Side-chain edits in a minibinder against a phage head-tail connector protein

The target is a phage head-tail connector protein from Bacillales. Its binding site is mostly helical, mixing acidic and nonpolar side chains, and extends into loops near the end of the chain.

Target sequence: MISNEILEDFKRRLRITHSSENEMITSLLEQSYADIQYKCGHFNLDENIRGKELVLERTRYLYHDAIEYFEERFVNQIHSLGIELSVNGSDDNDTSQLQT

Starting design, a 93-residue minibinder: SDEEDKKAEKLFKKIFKHLARNKKNRIEIATRIYKRGLRDGDSGLSDEELEENYKQQLKDIKKELLKTFKKVIKKNIPKKHQKEFIQKFEGYL

The predicted pose of the binder on its target:
């Protein structure tokens, strides 16, 4: 579910060069992916840049022990992603222009 | 057509569900901020002023969600359904 590419992207953003926390960070990424999908709807991390960015940002807040501030900072982006996914629908969600 | 109407209803329900979930999340955030202000006592505001600010935040959340719902419905839903769907969401709020 969380690819190695996403894990390495997260580590690069935080300048983490070791692998000693890889399993823990992967767990945080999985938690964030589940939470963002719960709030917004299902999406593929490889295909939705806005969803991927929210997952990475949520995980950054978790990693720095600041998760209580994530939703306050990103409420608009979470809302916008939820609208996007609702309009595109799981049955008809091949493109962003479906049902316009 | 019946297929067009079914698609409109399905999309309306998805948008409604998302904005209802967003309302819950925003209220939880506002409540957390309010309780933190009461607990910490260092905001420079009385408990009554904190409560008034909290109540205003709840009103603003509903106003913003209705505005967003109207915008999304007008853009994505056939005109013949828009008034009904907007009225339903407004009554929910």
């Amino acid at each position: 579910m969380i690819s190695n590419e996403i894990l390495e992207d997260f580590k690069r953003r935080l300048r983490i060069t070791h692998s000693s926390e890889n399993e823990m960070i992967t767990s945080l990424l999985e938690q964030s992916y589940a939470d963002i999908q719960y709030k917004c709807g299902h999406f593929n991390l490889d295909e939705n840049i806005r969803g991927k960015e929210l997952v990475l940002e949520r995980t950054r807040y978790l990693y720095h022990d600041a998760i209580e501030y994530f939703e306050e900072r990103f409420v608009n982006q979470i809302h916008s992603l939820g609208i996007e996914l609702s309009v595109n629908g799981s049955d008809d969600n091949d493109t962003s222009q479906l049902q316009t | 057509s019946d297929e067009e109407d079914k698609k409109a209803e399905k999309l309306f329900k998805k948008i409604f569900k998302h904005l209802a979930r967003n309302k819950k999340n925003r209220i939880e955030i506002a409540t957390r901020i309010y309780k933190r202000g009461l607990r910490d006592g260092d905001s420079g505001l009385s408990d009554e002023e904190l409560e008034e600010n909290y109540k205003q935040q709840l009103k603003d959340i509903k106003k913003e969600l209705l505005k967003t719902f109207k915008k999304v419905i007008k853009k994505n839903i056939p005109k013949k359904h828009q008034k009904e769907f907007i009225q339903k969401f407004e009554g929910y709020l």

Nothing here was measured; all structures and outcomes are computed predictions.

At the start, the binder's first helix lies along the site, with salt bridges to target Asp91 at one end and Glu72 at the other. Its second helix meets target His79, Ile83 and Val87. Each candidate is made from the working design, the best so far, and compared with it.

The first candidate changes Lys7 to Tyr and Lys10 to His, early in the first helix, and predicted affinity stays about level. Position 7 has no lasting target contact with either side chain. His10 gives up the salt bridge to target Asp91 and only brushes Thr95, while binder Asn22 loses its hydrogen bond to target His79. Neither bond seems essential, but the starting design is kept.

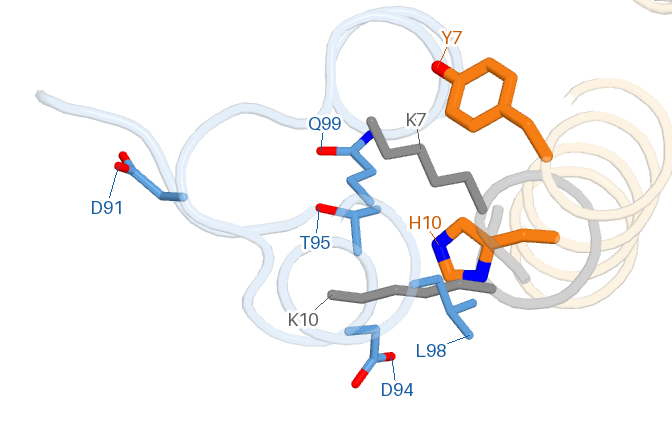
Lys10 to His and Lys7 to Tyr, with old side chains in gray, new ones in orange and target residues, including Asp91 and Thr95, in blue. Only one of the repeated predictions is pictured each time, with dashes for its possible hydrogen bonds; the text counts only contacts that most of the models share.

With Lys14 to His and Arg36 to His, predicted affinity falls. Lys14 lightly touches target Ser86, Gly89 and Ser90, and Arg36 forms the salt bridge to target Glu72. The model cannot place this candidate reliably, so its contacts are unknown. Histidine, shorter and mostly neutral, would probably make a poor partner for the glutamate.

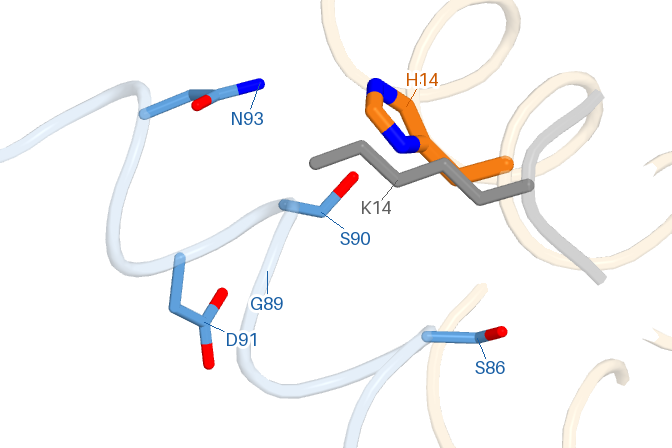
Lys14 to His, with target Ser86, Gly89 and Ser90.

Ile29 to Gln together with Arg36 to Met comes out behind in the prediction. Ile29 rests against target Glu71 and Glu72, beside the Arg36 salt bridge, and no dependable arrangement replaces these contacts. This acidic patch may want both a nonpolar surface against its carbon chains and a positive charge at its carboxylates.

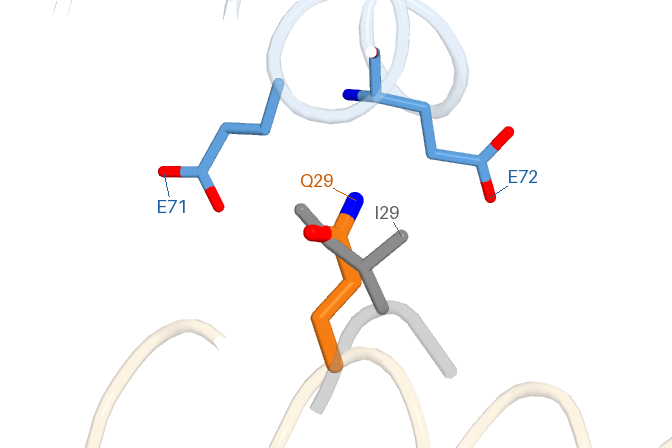
Ile29 to Gln, with target Glu71 and Glu72.

A candidate carrying Lys7 to Thr and Leu11 to Glu is less likely to bind, by the model. Lys7 has no steady partner, whereas Leu11 lies against target Val87. The new complex is uncertain, but putting a carboxylate beside that nonpolar valine is the more plausible cost.

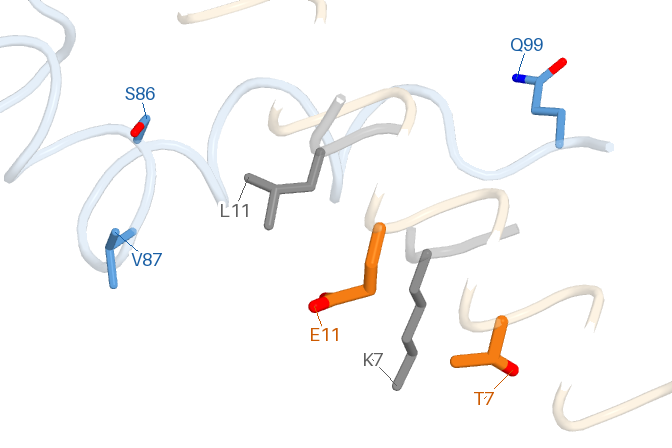
Leu11 to Glu and Lys7 to Thr, with target Ser86, Val87 and Gln99.

Changing Asn22 to Glu and Arg26 to Leu, midway along the first helix, lowers predicted affinity. Asn22 sits against target His79 and hydrogen-bonds to it, and Arg26 leans on target Val75. No clear binding mode emerges for the candidate. The edits add a negative charge and remove a positive one, which may suit a site with nearby glutamates poorly.

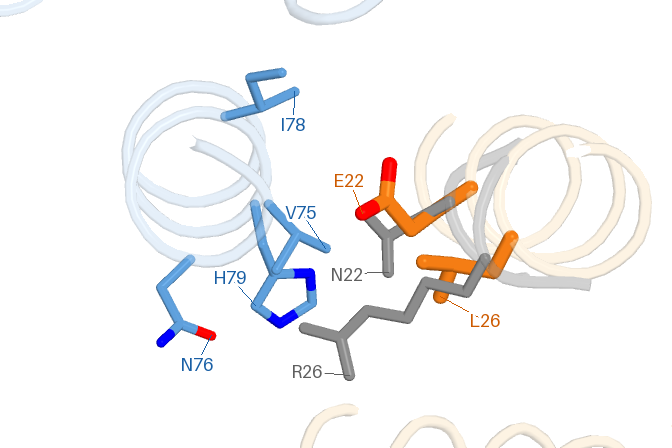
Asn22 to Glu and Arg26 to Leu, with target Val75, Asn76, Ile78 and His79.

Next come Lys14 to Val and Arg26 to Val, and the pair finishes behind in the prediction. The long original side chains reach toward target Ser86 and Val75, respectively; where the new valines sit is unresolved. Valine is short and branches next to the backbone, so it could cost both reach and helix stability.

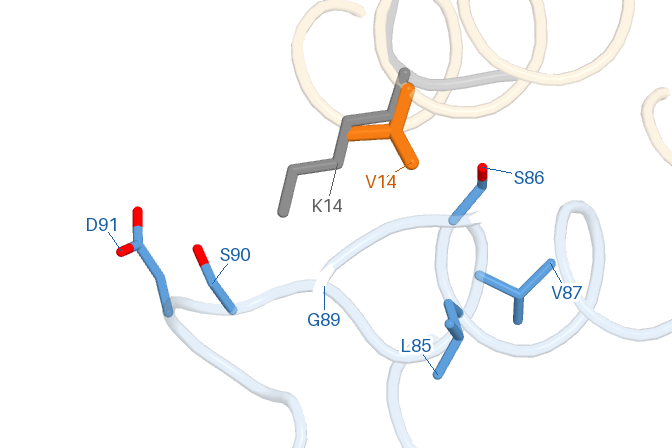
Lys14 to Val, overlaid on the earlier design's pose, with target Ser86, Gly89 and Ser90.

With Arg32 to Ile and Ile33 to Leu, predicted affinity drops. Both original residues graze target Glu72, and Arg32 also grazes Glu68. Such light contacts do not explain the result well, and the candidate has no trustworthy placement. Losing a positive charge near the glutamates is one possible cause.

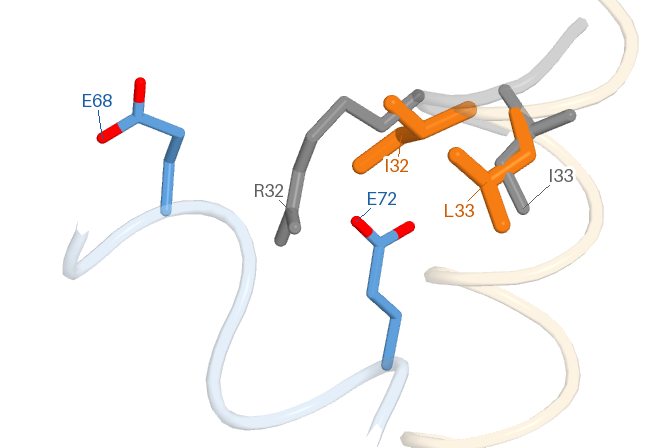
Arg32 to Ile and Ile33 to Leu, with target Glu68 and Glu72.

Ile33 to Arg, paired with Val72 to Asp on the second helix, makes binding less likely, by the model. Ile33 is at the fringe of target Glu72, while binder Val72 nestles against target Ile83. The new contacts cannot be assigned, though aspartate would presumably pay to shed water beside an isoleucine that offers it no polar partner.

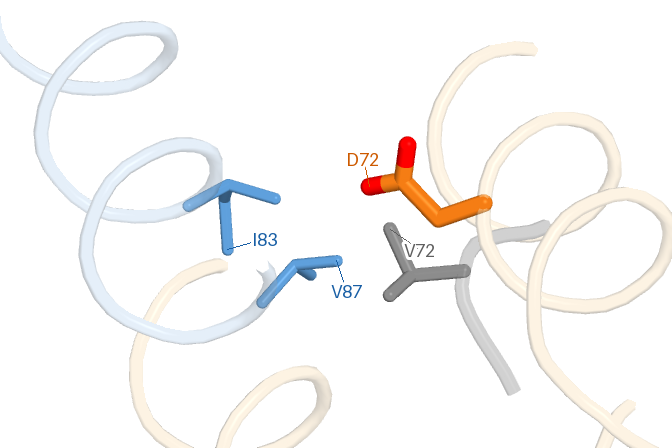
Val72 to Asp, with target Ile83 and Val87.

The candidate with His18 to Ala and Ser43 to Asp trails the working design in the prediction. His18 hydrogen-bonds to the backbone of target His79 and fits against His79, Gly82 and Ile83; Ser43, in a binder loop, has no regular contact. The model settles on no pose for the candidate. Alanine could supply neither the ring's bulk nor its bond, making it the likelier cause.

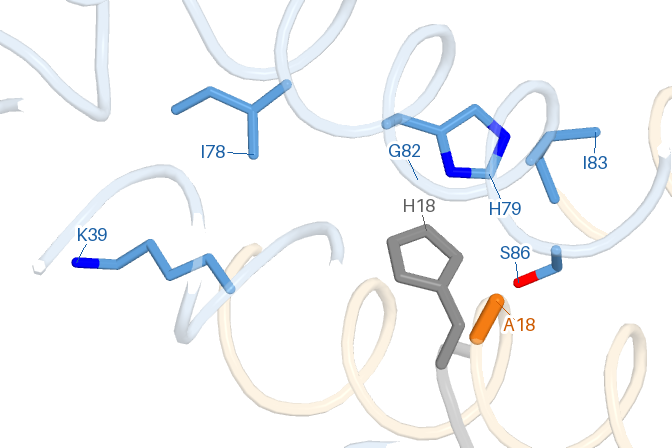
His18 to Ala, with target His79, Gly82 and Ile83.

Arg32 to Met, combined with Lys75 to Val on the second helix, comes out behind in the prediction. Arg32 only skirts target Glu68 and Glu72, binder Lys75 has no lasting partner, and the new complex is too uncertain to read. The contacts say little here, but removing two positive charges could weaken the attraction to an acidic surface.

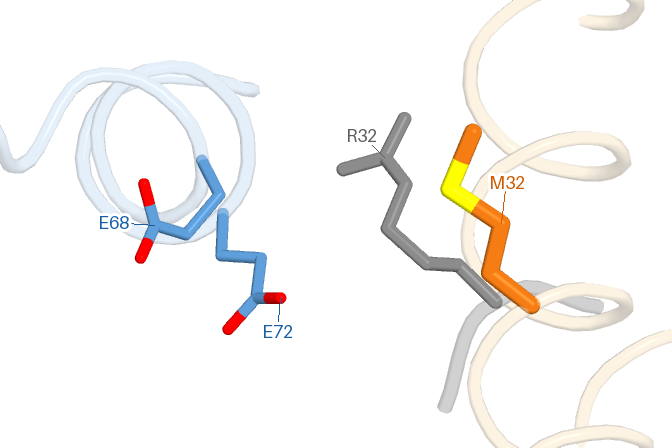
Arg32 to Met, overlaid on the earlier design's pose, with target Glu68 and Glu72.

When the edits are His18 to Tyr and Ile33 to Lys, predicted affinity falls. The placement is doubtful, so it is unclear whether Lys33 reaches target Glu72, which Ile33 skims. Tyrosine keeps a ring at position 18 but is longer and bonds differently. Taken with the alanine candidate, this hints that the space over target Gly82 suits histidine's size and bonding geometry, though neither edit is tested alone.

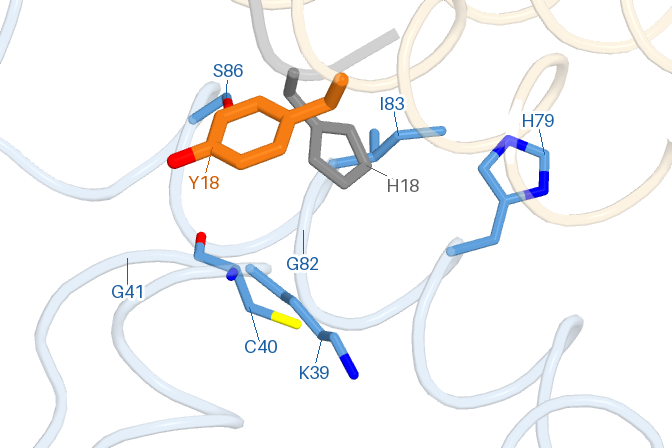
His18 to Tyr, with target Lys39, His79, Gly82 and Ile83.

With Lys14 to Arg and Asn25 to Leu, predicted affinity rises sharply. Where Lys14 makes only glancing contact, Arg14 hydrogen-bonds to the backbone of target Ser86. Asn25 has no steady partner, but Leu25 settles among target Lys39, Glu71, Val75 and Ile78. Binder Arg32 also gains a hydrogen bond to the backbone of target Glu68. Leucine probably buries a largely nonpolar patch while arginine secures one end of the site, though their shares cannot be separated. This candidate becomes the working design, and both edits carry forward.

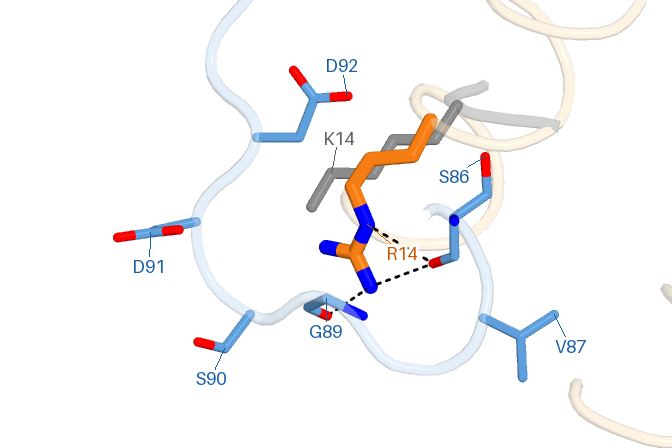
Lys14 to Arg, with target Ser86, Gly89, Ser90 and Asp91.

Changing Arg14 to Val and Val72 to Ala leaves a candidate far less likely to bind, by the model. Arg14 holds the backbone of target Ser86, and binder Val72 lightly touches target Ile83 and Val87. The new arrangement is unresolved, but a valine side chain cannot make that hydrogen bond, and alanine offers less nonpolar surface, so either loss could contribute.

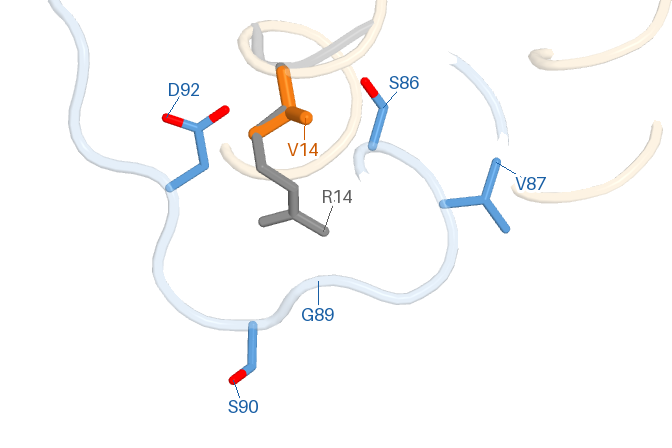
Arg14 to Val, overlaid on the earlier design's pose, with target Ser86, Val87 and Gly89.

Leu19 to Ser with Ile29 to Arg comes out far behind in the prediction. Ser19 hydrogen-bonds to target His79, which Leu19 only brushes. Ile29 covers target Glu71, Glu72 and Val75, whereas Arg29 keeps just Glu72. The binder also shifts: its Leu11 and Ile15 come to rest on target Ser86 and Ile83, respectively, and its Asn22 bonds to the backbone of target Val75. Meanwhile, Arg14 loses its bond to target Ser86, and His18 loses both its bond and its close fit to target His79. The new contacts apparently cannot repay the loss of these anchors.

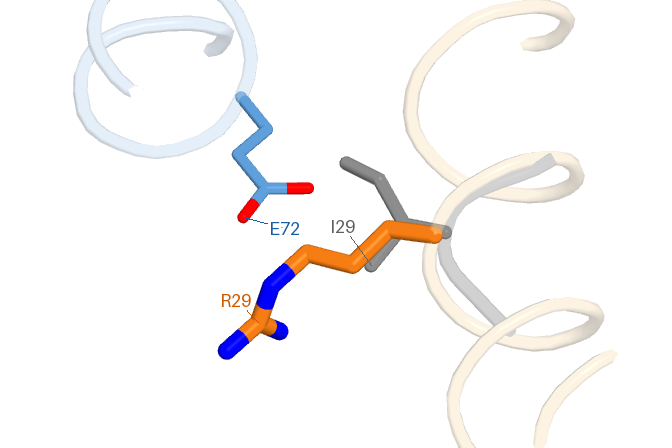
Ile29 to Arg, with the old binder overlaid on the new pose, beside target Glu72.

After Arg14 to Gln and Arg21 to Leu, predicted affinity falls steeply. Gln14 still lies against target Ser86 but no longer bonds to its backbone. Arg21 rests on target Tyr38 and hydrogen-bonds to its backbone, whereas Leu21 finds no consistent partner. Arginine combines long reach with several hydrogen-bond donors, which probably lets it engage backbone carbonyls that these shorter side chains miss.

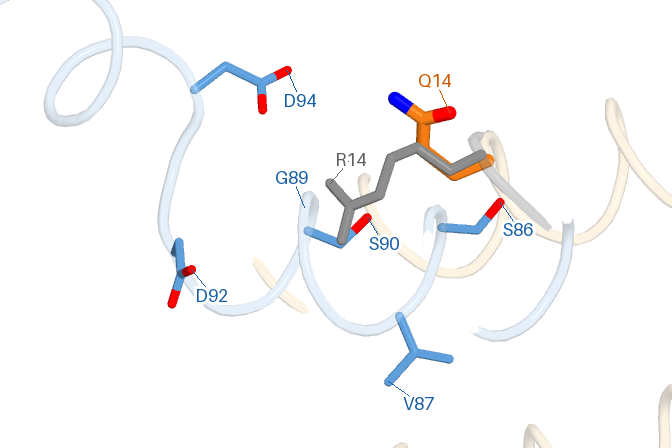
Arg14 to Gln, with target Ser86, Val87 and Gly89.

The candidate with Leu19 to Phe and Thr68 to Lys comes out ahead in the prediction. In place of leucine's light touch on target His79, Phe19 presses against both His79 and Ile83. Lys68, on the second helix, lies against His79 as the threonine does. Binder His18 gains a further hydrogen bond to that target histidine and binder Leu65 closes in on it, while Asn22 loses its bond there. The broad aromatic ring plausibly fills space that leucine leaves open, although the lysine may also help. This becomes the working design, with both edits kept.

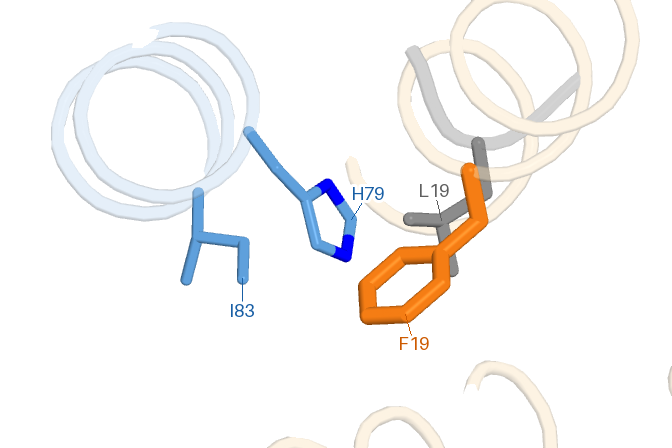
Leu19 to Phe, with target His79 and Ile83.

Phe19 to Gln together with Arg21 to Trp makes binding far less likely, by the model. The edits remove the ring that covers target His79 and Ile83, and the arginine that bonds to the backbone of target Tyr38 while lying along Tyr38 and Lys39. No reliable complex is predicted. Glutamine is probably a poor substitute for the nonpolar ring, and rigid tryptophan is unlikely to follow arginine's path to the backbone.

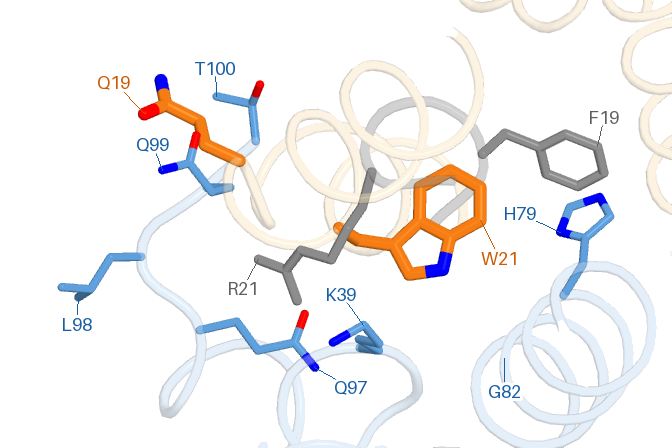
Arg21 to Trp and Phe19 to Gln, overlaid on the earlier design's pose, with target Lys39, His79 and Gly82.

The best design overall carries Lys14 to Arg, Leu19 to Phe, Asn25 to Leu and Thr68 to Lys. It comes out far ahead of the start in the prediction, and its interface is modelled with confidence.

Final design: SDEEDKKAEKLFKRIFKHFARNKKLRIEIATRIYKRGLRDGDSGLSDEELEENYKQQLKDIKKELLKKFKKVIKKNIPKKHQKEFIQKFEGYL

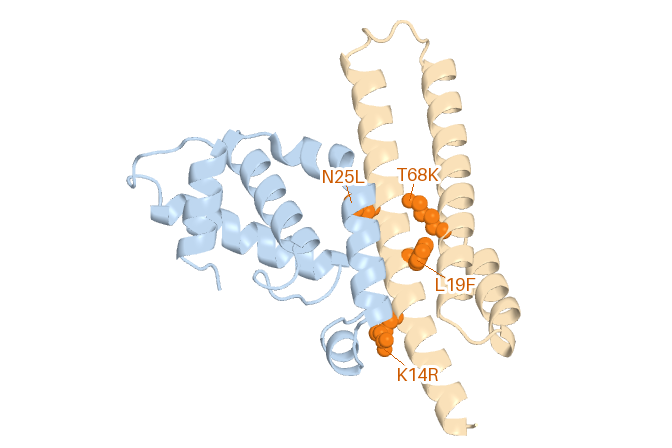
The whole final complex, with the target in pale blue, the binder in pale orange and the side chains that differ from the start as orange spheres.

For this target, the predictions favor a long helix with a closely fitted middle and arginines holding its edges. In the middle, they favor histidine at binder position 18, bonding to target His79 and the backbone of Lys39, and an aromatic ring at 19 over target His79 and Ile83. Nonpolar side chains suit 25 and 29, covering target Val75, Ile78 and the carbon chains of the nearby glutamates. The second helix lends support, with Leu65 and Lys68 against target His79 and Val72 against target Ile83.

At the edges, the predictions favor arginine at 14, which in the final design reaches the backbone of target Ser86 and Gly89 and the charge of Asp91, and at 21, for the backbone of target Tyr38. Binder Arg26 meets target Val75 and Asn76, while Arg32 and Arg36 form salt bridges with target Glu71 and Glu72. Because the edits come in pairs, each preference is an inference. On that evidence, the predictions disfavor trading these arginines for uncharged side chains, replacing His18, making 19 or 29 polar, and placing acidic residues at 11, 22 or 72.